Minibinder design against a Sphingobacterium DUF4286 family protein

The surface covered by the binder centers on an exposed β-strand of the target, a DUF4286 family protein from Sphingobacterium, with a helix on one side and a loop on the other. The starting minibinder, 81 residues long, lays its second strand alongside that strand and rests its first helix near the loop. All structures and binding outcomes here come from prediction, not measurement.

Target sequence: MFLYNVSIIMEDTAHDSLLSWIKGHIQRHEAHDIKLLKMLDTPHEGQTYCLQVLVSNQDEIVKFQQEVLQEIQTLLGAEYAEKAFIFDSTMQYIDQV

Starting binder: NVVDEDDDGKIKLLIIRGSYEAYKGDKLLLEADKRLLFWAKSFTDEDIKELKKLAIKLIKNDAKNALGTDDFTVKPTVEVD

This is the structural model for those sequences.
Amino acid sequence: MFLYNVSIIMEDTAHDSLLSWIKGHIQRHEAHDIKLLKMLDTPHEGQTYCLQVLVSNQDEIVKFQQEVLQEIQTLLGAEYAEKAFIFDSTMQYIDQV
Amino acid sequence: NVVDEDDDGKIKLLIIRGSYEAYKGDKLLLEADKRLLFWAKSFTDEDIKELKKLAIKLIKNDAKNALGTDDFTVKPTVEVD
């Protein structure tokens, strides 16, 4: 079981337009069951929003990257260079007690 | 890897790849792979150094948030991909 997290960090001037686009993008990809979170305590300036998916294997992460993340990367390069960036994480669940 | 074939002309992508393991004593609590993706027209050596520092800061904060505690040791590794 894997958690894939995409943190999108954006400066205040980009916030309203980029967040609006992200919400629409998530709606267009509802089959991925994407969770959108705002990170409330960050060690840096700007606003951080996280897209999270819970998947059974890494091939599903690659599929998410190809179908969802690639468009986000294209948008950031084209319209939000130096104004937003991505920090992603692939995490595997380990048994806890 | 730097991705440099953007239609908007001269914007470049810098990718910093990182990983970490978080421990309490000898017990592995969390293992993660991470990437920082940043778009700009150019990257100086100082820009890359500052982005590596940012990646390490983000790795440590993510470990704290995931574990809900500061009571762990992390072994972060970062490199330009």

Every replacement is made in the binder and judged against the baseline, the best design so far.

1. D6T with L37I is annotated as affinity-reducing in the prediction. Binder loop position 6 makes no lasting contact either way. On the strand, isoleucine keeps the backbone hydrogen bond and side-chain contact with target I86 but loses target Q73. Shorter reach may be responsible, though the replacements are not separated.

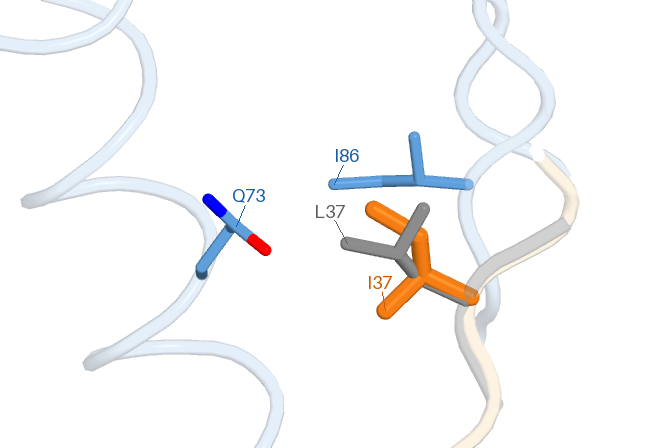
L37I beside target Q73 and I86, with the old side chain gray, the new one orange and target residues blue. Each close-up shows one of several predicted models, with close polar atoms joined by dashes; a bond that most other predictions lack is treated as absent in the text.

2. Versus the baseline, the L37M and N61H variant is probably an equally good binder. Flexible methionine reaches target Q73 and I86 as leucine does. On the binder helix, histidine stays against target P43 and adds a hydrogen bond to the target D41 backbone, without evident net benefit. The baseline stands.

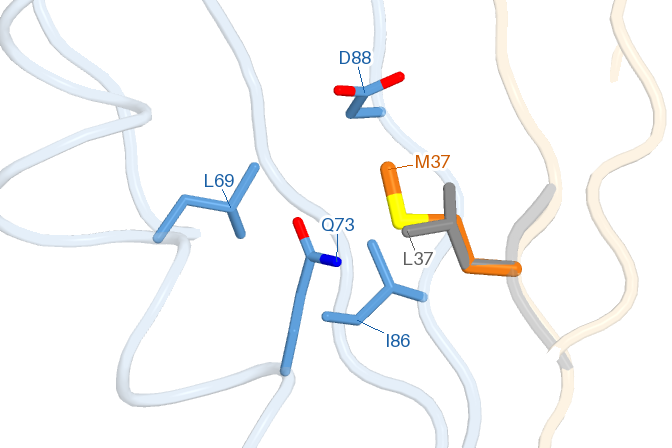
L37M with target L69, Q73, I86 and D88.

3. Looking at D33L, the predicted binding verdict is strongly unfavorable. Binder D33 pairs with target T90 through the backbone, and the variant cannot be placed on the target with confidence. Leucine could form the same bond, so the contacts leave this result unexplained.

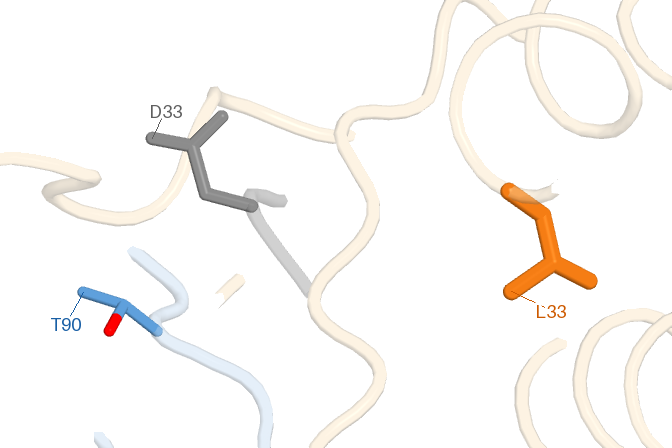
D33L near target T90, with the variant laid onto the earlier design's pose.

4. Together, I11A, F38L and A40E are annotated as sharply affinity-reducing in the model. Alanine in the binder loop only grazes target G77 and A81, which isoleucine covers. On the strand, L38 keeps target F85 but loses target E82, while E40 puts a negative charge beside that same glutamate. Lost packing and repulsion could both contribute.

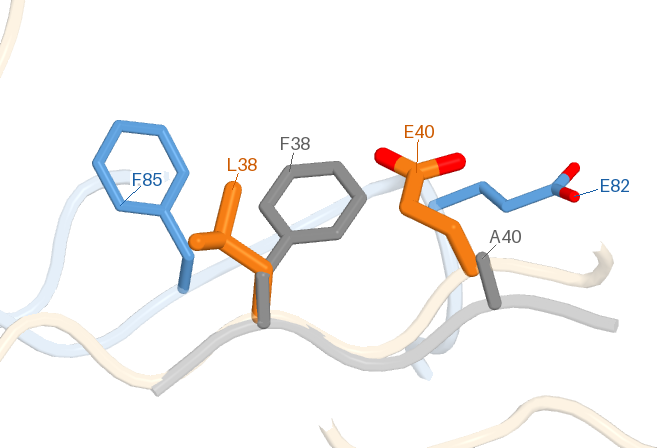
F38L and A40E with target E82 and F85.

5. The A40N and L58Y variant is probably a weaker binder than the baseline. Asparagine still touches target E82. On the helix, tyrosine keeps target F87, trades H44 for I9, M39, P43 and T48, and hydrogen-bonds to T48. Binder K57 and I59 lose interactions, however, so the larger ring may displace the helix.

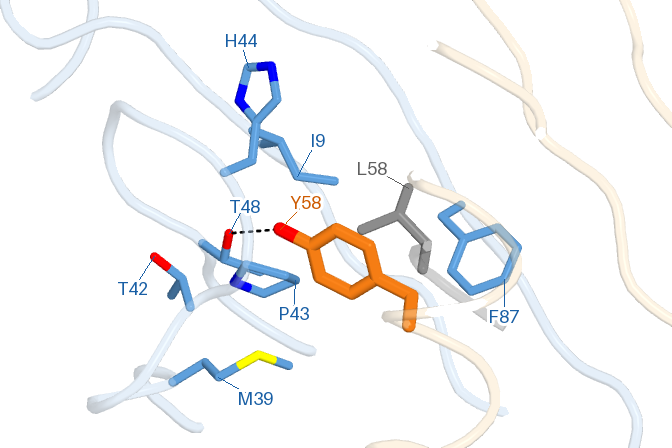
L58Y among target I9, M39, P43, H44, T48 and F87.

6. For R35F, the computed verdict is very unfavorable. The backbone hydrogen bonds to target D88 survive, but phenylalanine cannot replace arginine's salt bridge with it. As this replacement is made alone, it suggests that charge pairing matters at this strand position.

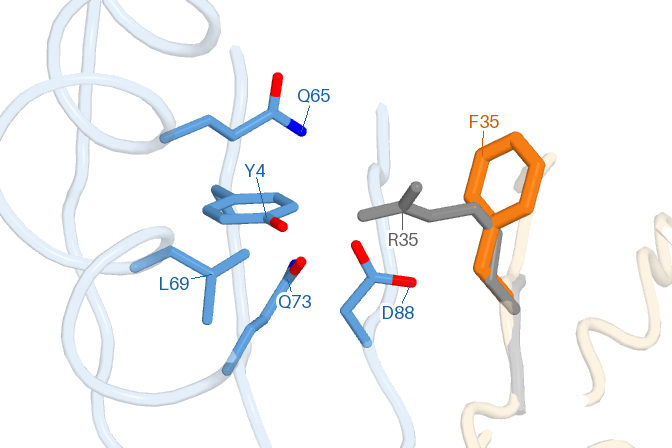
R35F with target D88 and nearby Y4, Q65, L69 and Q73.

7. The predicted annotation for L28V, L54F and L58I is affinity-reducing. Strand position 28 loses its faint touch on target I94. In the helix, F54 adds target H44 to its F85 contact, while I58 gives up H44 and keeps F87. Binder L36, F38 and I59 also lose contacts, hinting at a poorer hydrophobic fit.

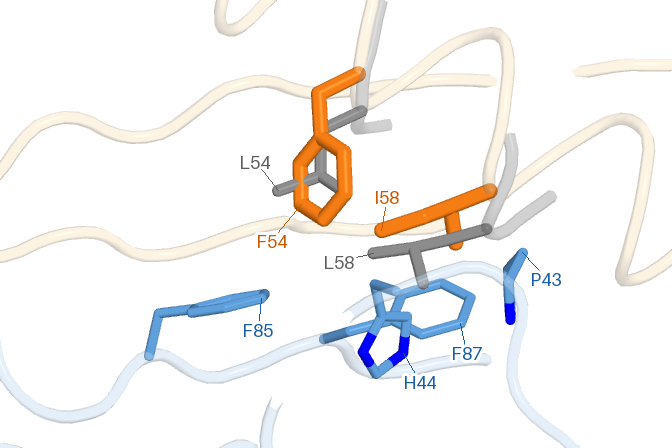
L54F and L58I with target P43, H44, F85 and F87.

8. Against the baseline, the A32L, L36F and L54I variant is probably a much weaker binder. No reliable bound arrangement emerges. In the baseline, binder L36 and L54 both lean on target F85, and A32 brushes target T90 and M91. Crowding around F85 is plausible, but no single replacement can be blamed.

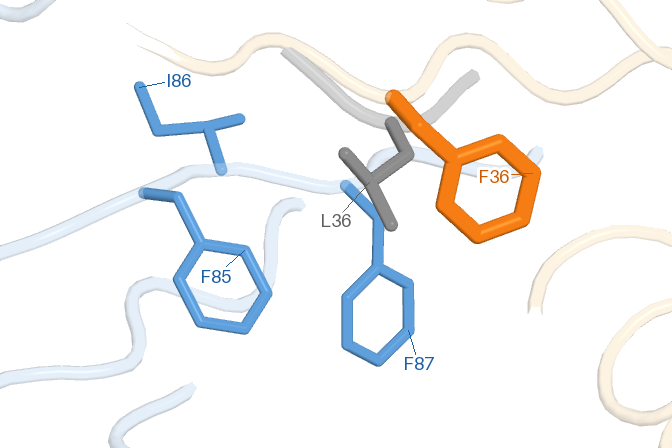
L36F near target F85, I86 and F87.

9. Looking at L37A, the modelled verdict is strongly unfavorable. The backbone bond to target I86 remains, but a methyl group reaches neither its side chain nor target Q73. With the isoleucine and methionine designs, this suggests that position 37 needs enough length to span the target's strand and helix.

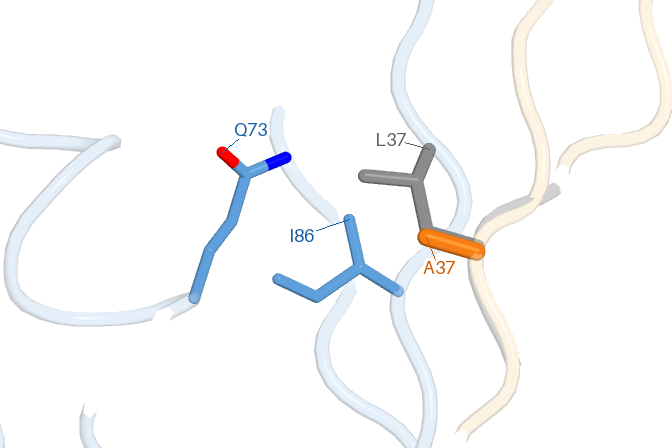
L37A with target Q73 and I86.

10. F38Y, N61H and D62E earn a predicted annotation of affinity-enhancing. Tyrosine preserves the ring's contacts with target E82 and F85. Histidine hydrogen-bonds to the target D41 backbone and extends the helix's contact from P43 to D41 and T42. Position 62 shifts its light touch from target F87 and S89 to S89 and M91. N61H also appears in the neutral design 2, so it cannot simply take the credit. All three replacements enter the baseline.

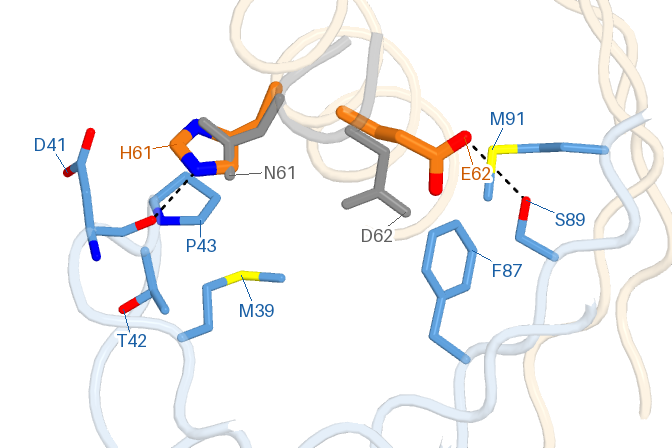
N61H and D62E with target D41, T42, P43, F87, S89 and M91.

11. Versus the new baseline, the L30F and H61L variant is probably the weaker binder. Phenylalanine on the strand gains contact with target M91. Leucine keeps target P43 but loses D41 and T42, and its side chain cannot hydrogen-bond. The target loop may prefer a polar ring here.

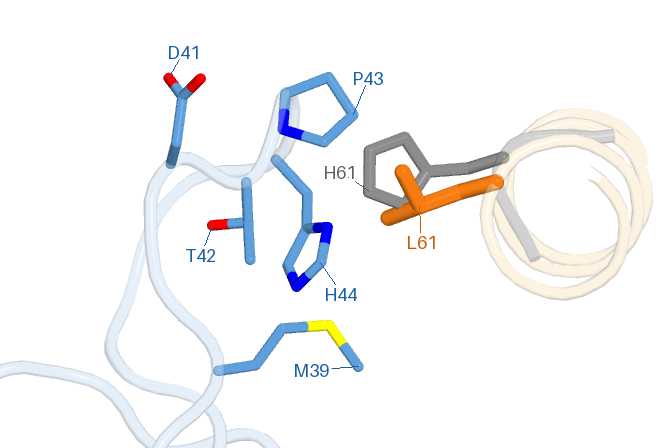
H61L with target M39, D41, T42, P43 and H44.

12. For F43Y with P76Y, the predicted binding verdict is favorable. Neither binder position, one in a loop and one in the third strand, touches the target consistently before or after. The contacts offer no explanation, though an effect on the binder's own fold is possible. Both are carried forward.

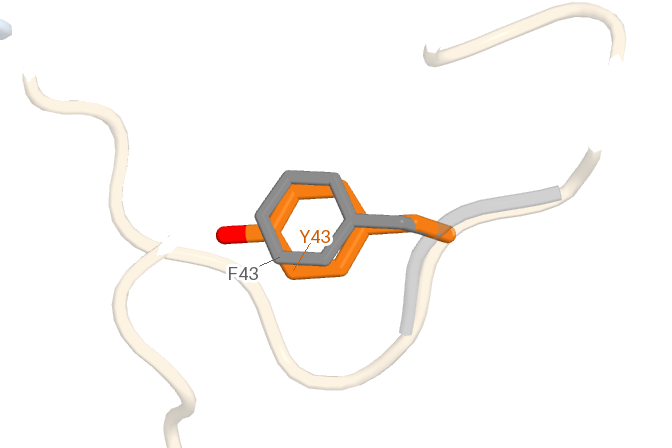
F43Y, with no target residue close enough to be drawn.

13. The computed annotation for Y38K, E62R and N65Y is strongly affinity-reducing. Lysine keeps target F85 but loses E82, despite their opposite charges. On the helix, R62 swaps a hydrogen bond with target S89 for one with S7 and touches M39 and F87. Y65 meets target M39 and bonds to the D41 backbone. These gains may fail to offset the lost ring at 38 and binder W39's lost contact with target F85.

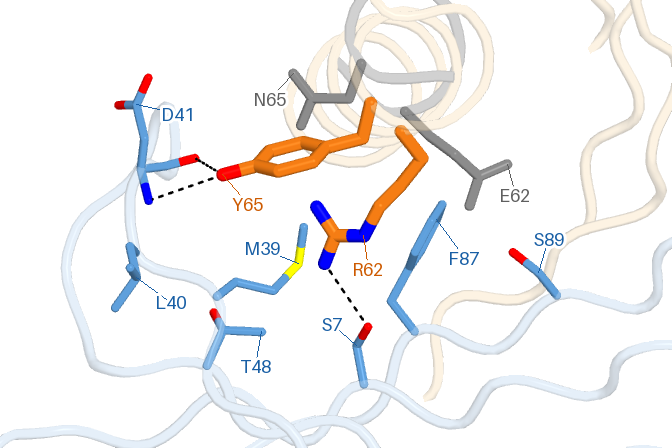
E62R and N65Y with target S7, M39, D41, F87 and S89.

14. Compared with the baseline, the R35Y and L54S variant is probably far weaker. Tyrosine keeps the backbone bonds to target D88 but loses the salt bridge, echoing design 6. Small, polar serine scarcely reaches target F85, which leucine covers. Either loss could matter.

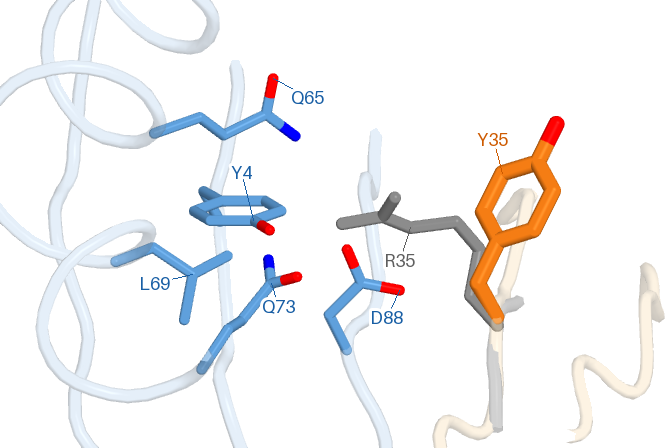
R35Y with target D88 and nearby Y4, Q65, L69 and Q73.

15. Looking at W39S with A55Y, the predicted verdict is neutral. Serine gives up tryptophan's contacts with target L76, G77, F85 and I86, but keeps A81 and the E82 backbone bond, and hydrogen-bonds to Q73. On the helix, tyrosine lies against target F87, which alanine only skims. Compensation is possible, or the tryptophan may matter less than its size suggests. The baseline is unchanged.

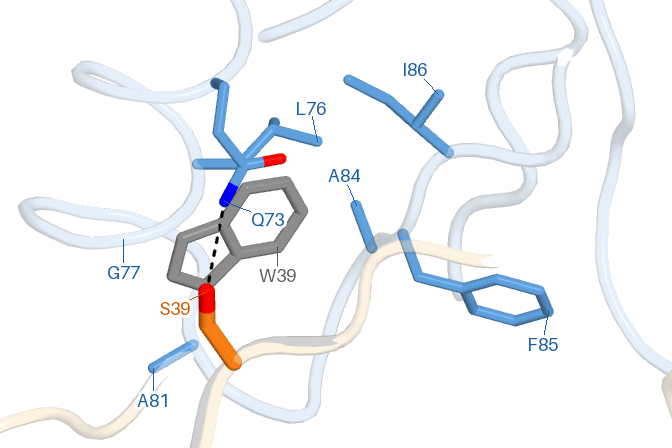
W39S with target Q73, L76, G77, A81, F85 and I86.

16. The predicted annotation for K34T is affinity-enhancing. Threonine loses lysine's hydrogen bond to target S89 but still touches F87 and S89. Binder L30 and A32 gain contact with target M91, and binder E31 pairs with the target Q92 backbone. Threonine favors β-strands and may steady this stretch. It joins the baseline.

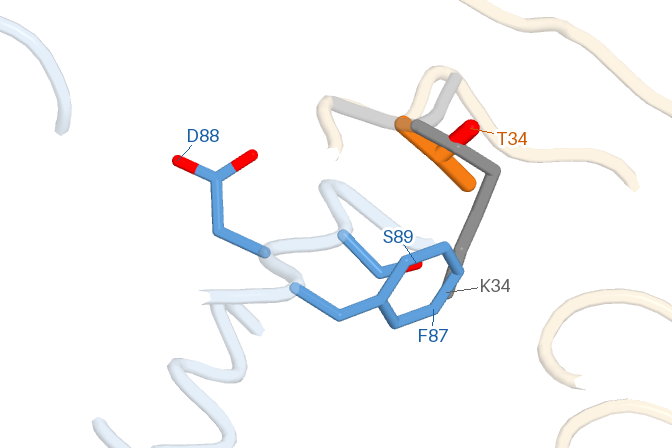
K34T with target F87, D88 and S89.

Design 16 is the best overall, carrying K34T, F38Y, F43Y, N61H, D62E and P76Y. It is predicted to bind far better than the start, with a confidently modelled interface.

Final binder: NVVDEDDDGKIKLLIIRGSYEAYKGDKLLLEADTRLLYWAKSYTDEDIKELKKLAIKLIKHEAKNALGTDDFTVKYTVEVD

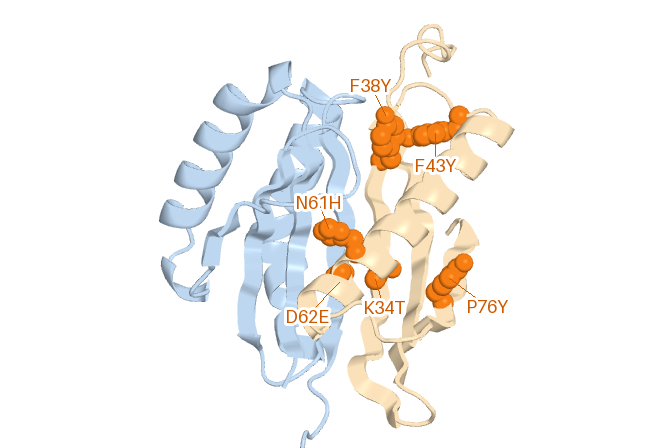
The final complex, with the target pale blue, the binder pale orange and side chains that differ from the start as orange spheres.

For this target, the predictions favor a binder strand paired with the backbone of target E82, I86, D88, T90 and Q92. Along it, they favor aspartate at binder position 33, threonine at 34, arginine at 35 facing target D88, and leucine or perhaps methionine at 37 reaching target Q73 and I86. Less firmly, because the replacements come in groups, they favor an aromatic ring at 38, leucines at 36, 54 and 58 over target F85 and F87, and histidine at 61 against the target loop. Tyrosines at binder 43 and 76 are favored as a pair without touching the target.

The predictions disfavor leucine at binder 33, an aromatic in place of R35, too short a side chain at 37, and possibly an acid at 40 beside target E82. Additional contacts alone do not guarantee better predicted binding.